# Antibody side chains at the surface of a bacterial pleckstrin homology domain

The target was a bacterial pleckstrin homology domain-containing protein: MATARQRFPMRLERCALPFLAICGGLPRWSYVEVGPQDLLLRFGWAFAATIPRDEIEFVRPARWSPLVGLGWRVTLNGSIGLIGSLAGVVEIGLRRRRLFRLAVLPWPTRRLFVSLQDPEAFLHALTSLPSPS

The starting antibody Fv, numbered sequentially along each chain, was: VH: EVQLQESGPSLVKPSQTLSLTCSVTGDSVSNYYWSWIRKFPGNKLEYMGYIDSDGSTYYHPSLKSRISITRDTSKNQHYLQLSSVTTEDTATYYCANHFYSYWGEGTLVTVSA VL: DIVLTQSPATLSVTPGDSVSLSCRASQSVLGFLHWYQQKSHESPRLLIKYAKMLQSGIPSRFSGSGSGTDFTLSINSVETEDFGMYFCQQSYKDPETFGGGTKLEIK

Predicted starting complex, target first:
Amino acid sequence: MATARQRFPMRLERCALPFLAICGGLPRWSYVEVGPQDLLLRFGWAFAATIPRDEIEFVRPARWSPLVGLGWRVTLNGSIGLIGSLAGVVEIGLRRRRLFRLAVLPWPTRRLFVSLQDPEAFLHALTSLPSPS
Amino acid sequence: EVQLQESGPSLVKPSQTLSLTCSVTGDSVSNYYWSWIRKFPGNKLEYMGYIDSDGSTYYHPSLKSRISITRDTSKNQHYLQLSSVTTEDTATYYCANHFYSYWGEGTLVTVSA
Amino acid sequence: DIVLTQSPATLSVTPGDSVSLSCRASQSVLGFLHWYQQKSHESPRLLIKYAKMLQSGIPSRFSGSGSGTDFTLSINSVETEDFGMYFCQQSYKDPETFGGGTKLEIK
Repeated sequence: MATARQRFPMRLERCALPFLAICGGLPRWSYVEVGPQDLLLRFGWAFAATIPRDEIEFVRPARWSPLVGLGWRVTLNGSIGLIGSLAGVVEIGLRRRRLFRLAVLPWPTRRLFVSLQDPEAFLHALTSLPSPS
Repeated sequence: EVQLQESGPSLVKPSQTLSLTCSVTGDSVSNYYWSWIRKFPGNKLEYMGYIDSDGSTYYHPSLKSRISITRDTSKNQHYLQLSSVTTEDTATYYCANHFYSYWGEGTLVTVSA
Repeated sequence: DIVLTQSPATLSVTPGDSVSLSCRASQSVLGFLHWYQQKSHESPRLLIKYAKMLQSGIPSRFSGSGSGTDFTLSINSVETEDFGMYFCQQSYKDPETFGGGTKLEIK
């Protein structure tokens, strides 16, 4: 029997929870879910998307500037950030630009940033899937 | 398949600018992140920096004042420039994608008078 | 900078032996540790990504393990084509850094 999906909660700073809730970042509804074929990303009511695994080029640790801030964000180079903490930030790089809905606005990007409670467990789950050969 | 080839002078005098070209075949230079890595005598590898698909760059802090990585999408090439070189910059220079799945053959650059 | 210390510096073995190469990081890199092989007069070749993810085209006798600060590349039943240099590399914190290498040579 195959393991279906594994959920990794996003990291949300407790002191920022009122601001994150206003921005849509709710603790129970903010996570990355790893499946055999895809990732499901959700940041409260503000963002939800399914990304096919074969569209993911890389995953790396990243930093997030305090000047950009927490919440759902867009950077000057067009990246989307779903950030509840400056800790545990991971960049998910896509092979090509994909259109996402960020709150009510369409936004194409190749780079998504998320803050995770346990980036190592996420990386382990993602890398435990067999490579196509 | 993606193939990478470094080119440029093999001998550079101290204080001059080292300039290398990486030619990409098999795919567009704008589809990948491109890195430069060098291997010193004694088998020590140093990551120098990269240019991403939208032209943003990252440079190693120790090189930031004298390194430049650029690209030309019409020629399907990316470039390394390292100014004010010294003999300590003698190394084999590789271009690679940022995740190091594709590497060029490497080119030895010697800095000497 | 995160320093990666590889041991041993040189490992002399006979074909058919099983070996383990060590890489120790000066601080945790979680699972963002990668292994490369470089044979004489060749470019580096990525073997293992994210500590344990074997890359396409790499023989199954290669495997990786570890997390945090201690990582191991294992080669089950070394073949003559496996001799050369092996490097670890971390991508957890900028600047990315490489280990000093382990030379795998014939006894």

Every structure and outcome below came from computer prediction rather than an assay.

## The light-chain loops and CDR-H1

Round 1 swapped light Phe32Ser/Lys49Arg, and predicted binding was greatly reduced. Light Phe32 in CDR-L1 had rested against target Arg60, Pro61 and Leu123, whereas framework Lys49 only grazed target Glu57. Serine offers little nonpolar surface to replace a ring, but the variant could not be placed reliably, so that explanation remained an inference.

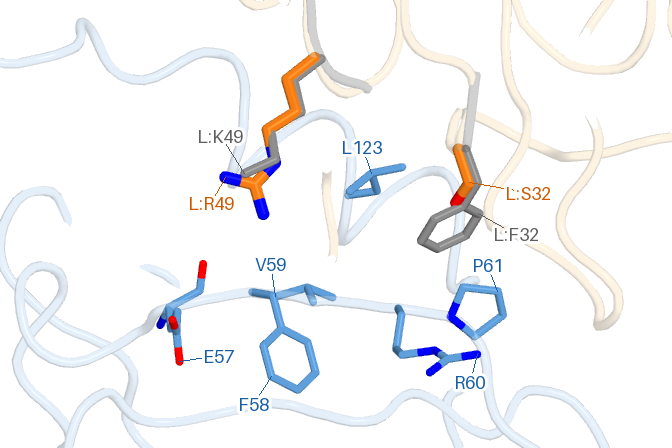
Light Phe32Ser/Lys49Arg overlaid on the parent's pose near target Glu57, Arg60, Pro61 and Leu123, with old side chains gray, new ones orange and target residues blue. Each close-up shows one of several predicted models, with close polar atoms joined by dashes; the discussion ignores those that don't recur across predictions.

In round 2, heavy Asn31Asp/Tyr32Asn with light Gly31Arg gave a poorer predicted binder. The backbone of heavy Asn31 had hydrogen-bonded to target Arg110, while heavy Tyr32 and light Gly31 had brushed target Glu57 and Leu123, respectively. Without a dependable model of the complex, the loss could not be traced to one swap.

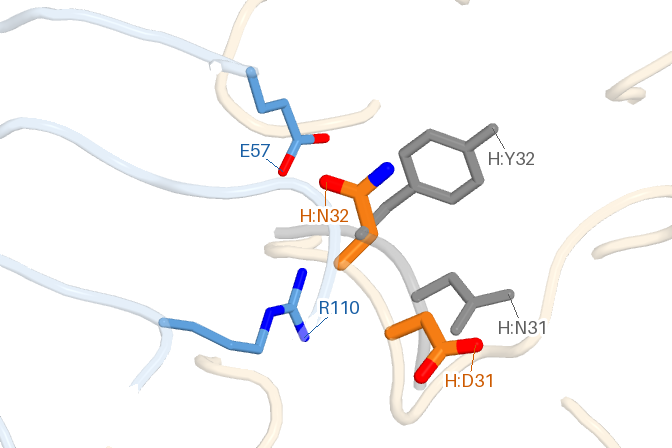
Heavy Asn31Asp/Tyr32Asn overlaid on the parent's pose beside target Glu57 and Arg110.

Light Leu30Phe/Tyr50His, in round 3, scored far below the parent. Light Leu30 had leaned on target Glu120, and light Tyr50 in CDR-L2 had hydrogen-bonded to the target's Val59 backbone while covering its Leu123 and Thr127. The shorter histidine may have bridged strand and helix less well, although its placement was uncertain.

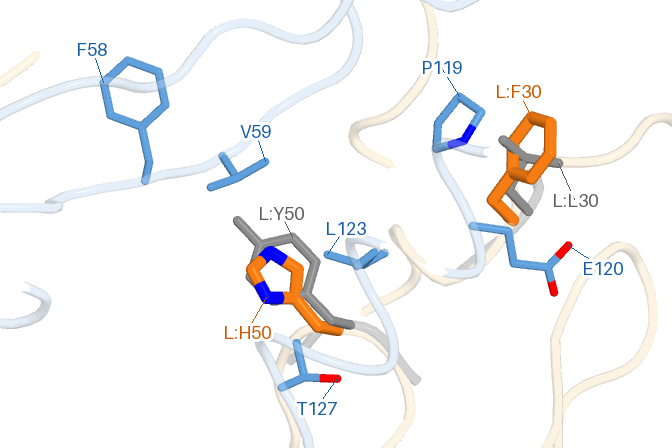
Light Leu30Phe/Tyr50His overlaid on the parent's pose near target Val59, Glu120, Leu123 and Thr127.

Round 4 combined heavy Tyr33Ser with light Gly31Val/Phe32Tyr, and predicted binding fell sharply. Serine removed a ring that had packed against target Phe58 and hydrogen-bonded to target Arg111. The light swaps added bulk and a hydroxyl near target Leu123. Either alteration could have hurt, and no trustworthy pose distinguished them.

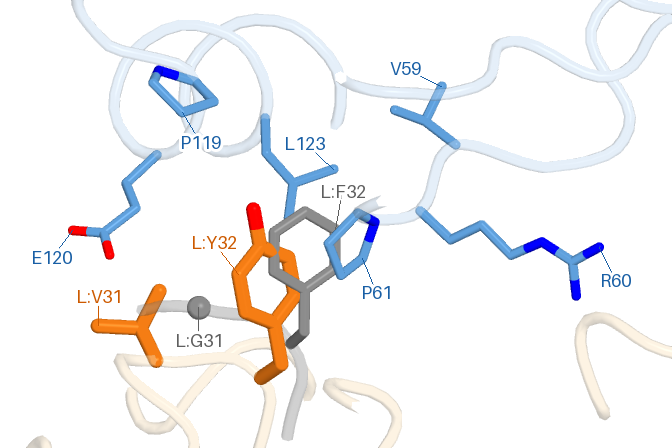
Light Gly31Val/Phe32Tyr near target Arg60, Pro61 and Leu123.

Heavy Tyr33Trp alone, in round 5, reduced predicted binding. Tryptophan is aromatic but larger and lacks the hydroxyl, so it perhaps fitted less well between target Phe58 and Arg111 in this parent. Its own contacts could not be established.

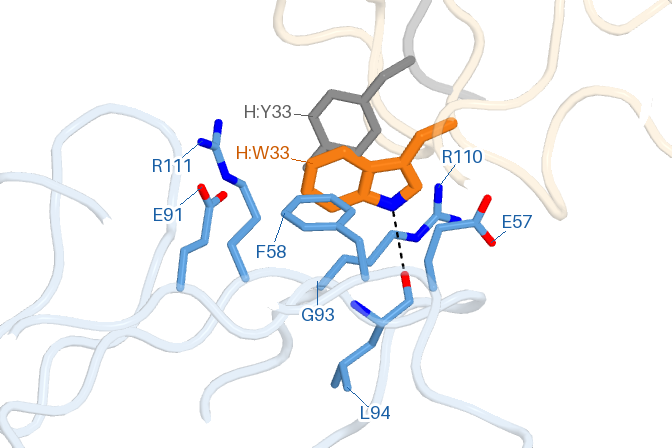
Heavy Tyr33Trp near target Phe58, Glu91 and Arg111.

Round 6, light Leu30Ile/Lys49Asp, produced a much poorer predicted binder. Isoleucine altered the branching beside target Glu120, and aspartate reversed a charge near target Glu57. Repulsion between the acids was plausible, but the complex was too uncertain to show it.

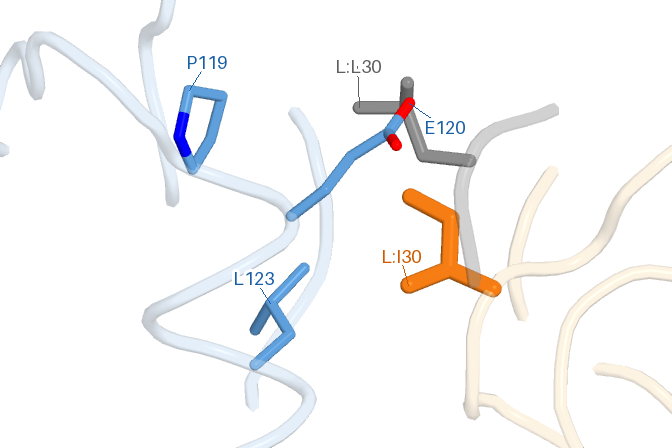
Light Leu30Ile beside target Pro119, Glu120 and Leu123.

## The target's C-terminal helix

Round 7 joined heavy Asn31Asp to light Leu30Val/Met53Gln, and predicted binding was greatly improved. Heavy Asp31 formed a salt bridge with target Arg97 in place of the backbone bond to target Arg110. Light Val30 packed against target His124 instead of Glu120. Where light Met53 had lain on target Thr127, glutamine hydrogen-bonded to the target's Leu126 backbone and reached its Ser131, as suits an amide at a helix end.

The pose also shifted: heavy Asp27 paired with target Arg110, and heavy Tyr32 gained packing on target Phe58 and a bond to the target's Leu94 backbone. No single swap could be credited, particularly as heavy Asp31 had also featured in round 2. All three passed into the new parent.

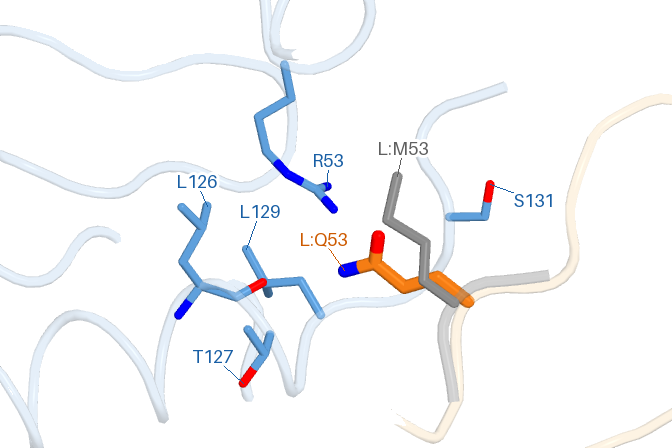
Light Met53Gln near target Leu126, Thr127 and Ser131, with the old binder overlaid on the new pose.

With light Gly31Arg/Phe32Leu, round 8 scored above that parent. Glycine had scarcely reached target Thr127, but the long arginine lay along target His124, Thr127 and Ser128. Leucine kept the phenylalanine's contacts with target Arg60 and Leu123 while giving up Val59 and Pro61. Light Val30 added packing on target Glu120 and Leu123, and light Lys52 bonded to the target's Ser128 backbone, although heavy Tyr33 lost packing on target Glu91. Broader coverage of the helix probably helped, and both swaps were kept.

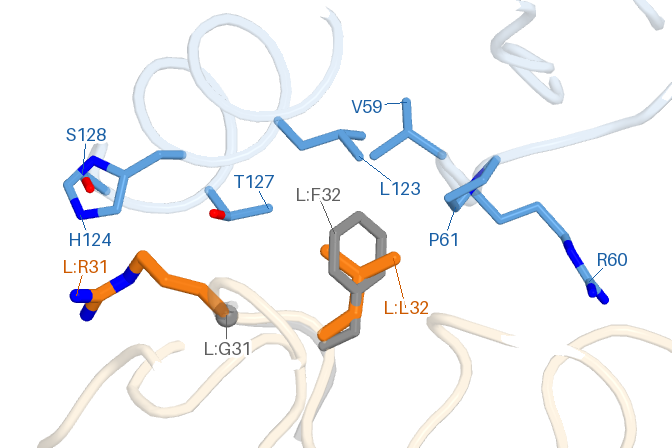
Light Gly31Arg/Phe32Leu against target Arg60, Leu123, His124, Thr127 and Ser128.

Round 9 tested light Lys52Ser alone and yielded a better predicted binder. Serine surrendered the lysine's packing and hydrogen bond at target Ser128, retaining only a slight touch on target Thr127. However, light Arg31 gained hydrogen bonds to both the backbone and side chain of that threonine. Removing a long, positive neighbour may have let the arginine settle. This variant became the parent.

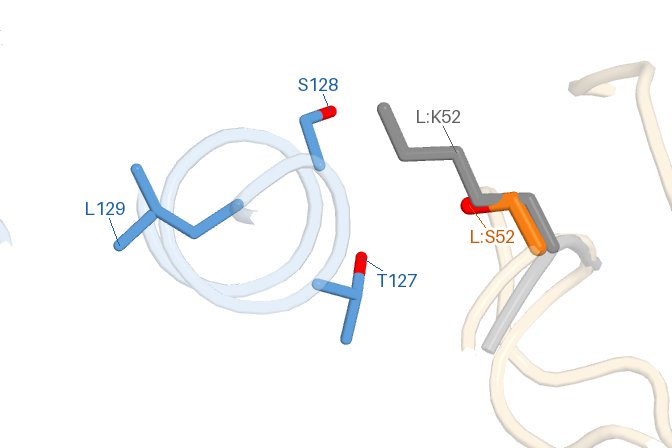
Light Lys52Ser beside target Thr127, Ser128 and Leu129.

## The target's strands and neighbouring loops

In round 10, heavy Tyr33Trp with light Glu96Tyr left predicted binding essentially unchanged. Tryptophan exchanged hydrogen bonds and packing at target Glu91 and Arg111 for packing on target Phe58 and Arg60. In CDR-L3, light Tyr96 hydrogen-bonded to target Arg60, but the salt bridges from light Glu96 and Asp94 disappeared. New contacts may have offset the old, and tryptophan was tolerated here, unlike in round 5. The parent was retained.

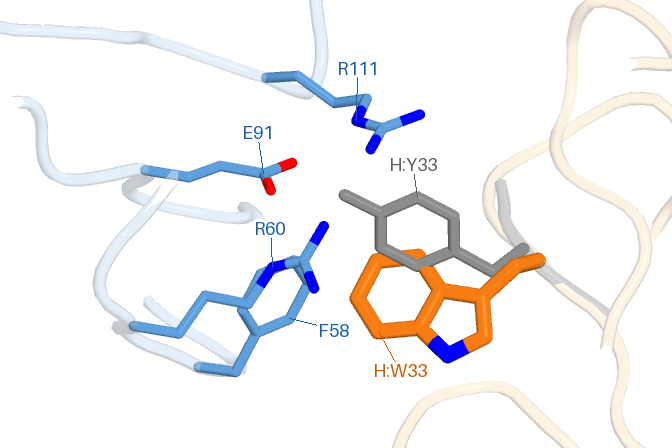
Heavy Tyr33Trp among target Phe58, Arg60, Glu91 and Arg111.

Heavy Tyr32Asn/Tyr33Trp/Phe99Pro, in round 11, also scored level with the parent. Heavy Tyr32 had packed on target Phe58, Arg110 and Arg111 and bonded to the target's backbone, whereas asparagine merely skimmed target Arg110. Tryptophan lay against target Arg60 and Arg111, and in CDR-H3 proline met target Glu57 instead of Phe58. The contacts did not explain why these losses cost so little, and the swaps were dropped.

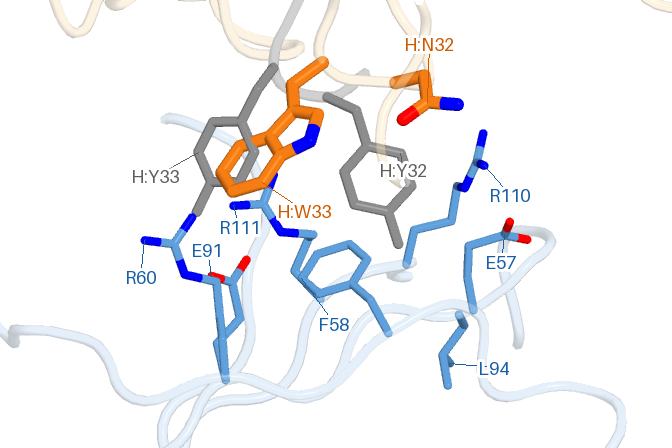
Heavy Tyr32Asn/Tyr33Trp near target Phe58, Arg60, Arg110 and Arg111.

Round 12 paired heavy Phe99Asn with light Arg31Val/Tyr50His, and predicted binding was strongly reduced. Asparagine left target Phe58 to bond with target Glu57. Valine touched target Leu123 and Thr127 but could not replace the arginine's hydrogen bonds to target Thr127 and Ser128. Histidine lay on target Phe58 without the bond to the target's Val59 backbone. Light Lys49 and Gln53 also lost bonds to the target's backbone. New bonds from heavy Tyr32 and His98 apparently did not offset the loosened light chain.

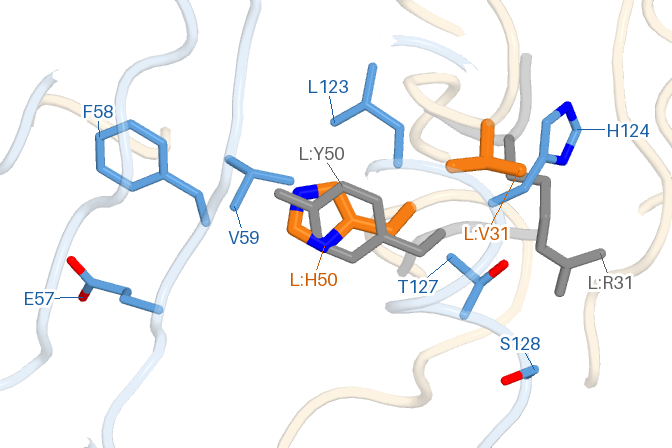
Light Arg31Val/Tyr50His near target Phe58, Val59, Thr127 and Ser128.

Round 13, heavy Asp52Leu/Asp54Gly/Ser101Asp, made no clear difference to predicted binding. In CDR-H2, leucine traded a salt bridge with target Arg111 for packing on target Asn77, and the glycine backbone bonded to that same asparagine. Heavy Asp101 brought a like charge close to target Glu57. Gains and losses may have cancelled, and the parent stood.

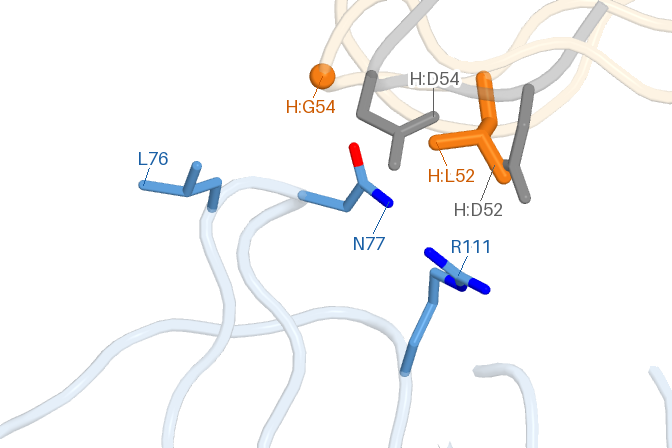
Heavy Asp52Leu/Asp54Gly beside target Leu76, Asn77 and Arg111.

Heavy Tyr32Trp with light Leu32Glu/Tyr50Phe gave a far poorer predicted binder in round 14. Tryptophan kept the tyrosine's packing and added target Gly93, but lost its hydrogen bonds. Phenylalanine likewise kept its packing without bonding to the target's Val59 backbone. Glutamate still touched target Arg60, yet both it and light Val30 lost target Leu123. An acid beside this nonpolar patch was a plausible cause, though not an isolated one.

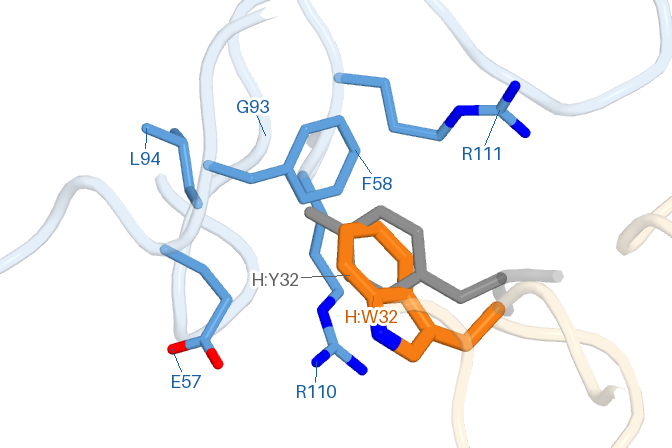
Heavy Tyr32Trp against target Phe58, Gly93, Arg110 and Arg111.

After light Lys49Arg/Tyr50Asn in round 15, predicted binding was about the same. Arginine lost the lysine's bond to the target's Glu57 backbone, but also its unfavourable closeness to target Arg95. Asparagine kept only the contact with target Thr127, and light Leu32 slipped off target Leu123. Losing the Val59 bond was therefore unlikely to explain rounds 12 and 14 by itself. Neither swap was adopted.

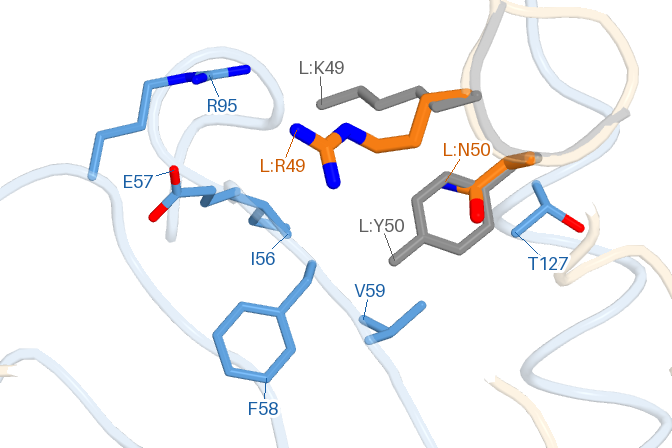
Light Lys49Arg/Tyr50Asn near target Glu57, Val59, Arg95 and Thr127.

Heavy His98Ile, in round 16, scored on a par with the parent and was not kept. Histidine had bonded to target Glu57 and packed on target Phe58, whereas isoleucine only grazed target Phe58 and Arg60. Heavy Phe99 picked up contact with target Glu57, perhaps in compensation.

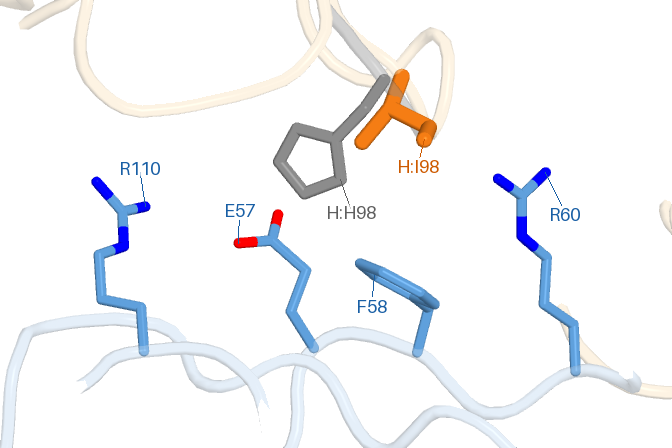
Heavy His98Ile near target Glu57, Phe58 and Arg60.

## The interface as a whole

The best design, from round 9, carried heavy Asn31Asp and light Leu30Val/Gly31Arg/Phe32Leu/Lys52Ser/Met53Gln. It scored far above the start and had a confidently predicted interface.

Its sequence was: VH: EVQLQESGPSLVKPSQTLSLTCSVTGDSVSDYYWSWIRKFPGNKLEYMGYIDSDGSTYYHPSLKSRISITRDTSKNQHYLQLSSVTTEDTATYYCANHFYSYWGEGTLVTVSA VL: DIVLTQSPATLSVTPGDSVSLSCRASQSVVRLLHWYQQKSHESPRLLIKYASQLQSGIPSRFSGSGSGTDFTLSINSVETEDFGMYFCQQSYKDPETFGGGTKLEIK

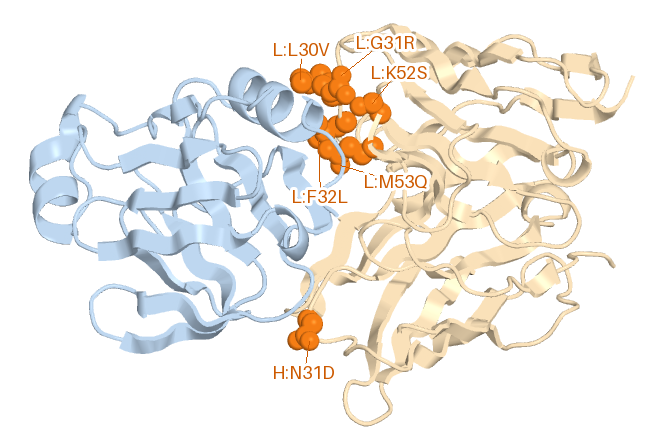
The final complex, with the target pale blue, the binder pale orange and side chains that differ from the start as orange spheres.

The predictions favoured a light chain fitted closely to the target's C-terminal helix. This meant modest nonpolar side chains at light 30 and 32 over target Leu123, arginine at light 31 bonding to target Thr127 and Ser128, and glutamine at light 53 meeting the backbone at the helix end. Serine rather than lysine at light 52 was the only improvement isolated to one swap.

Elsewhere, the favoured design placed heavy Tyr32 and Phe99 on target Phe58, and heavy Tyr33 against target Glu91 and Arg111. Acids faced the target's arginines: heavy Asp27 and Asp31 at Arg110, heavy Asp31 also at Arg97, heavy Asp52 at Arg111, and light Asp94 and Glu96 at Arg60. Many of these contacts, and that of heavy His98, proved replaceable in the improved parent, though without predicted gain.

The predictions argued against polar side chains at light 32, valine at light 31, and histidine or phenylalanine at light 50. Each appeared only in combinations that scored far below their parent, so these cautions applied more firmly to the combinations than to any one swap.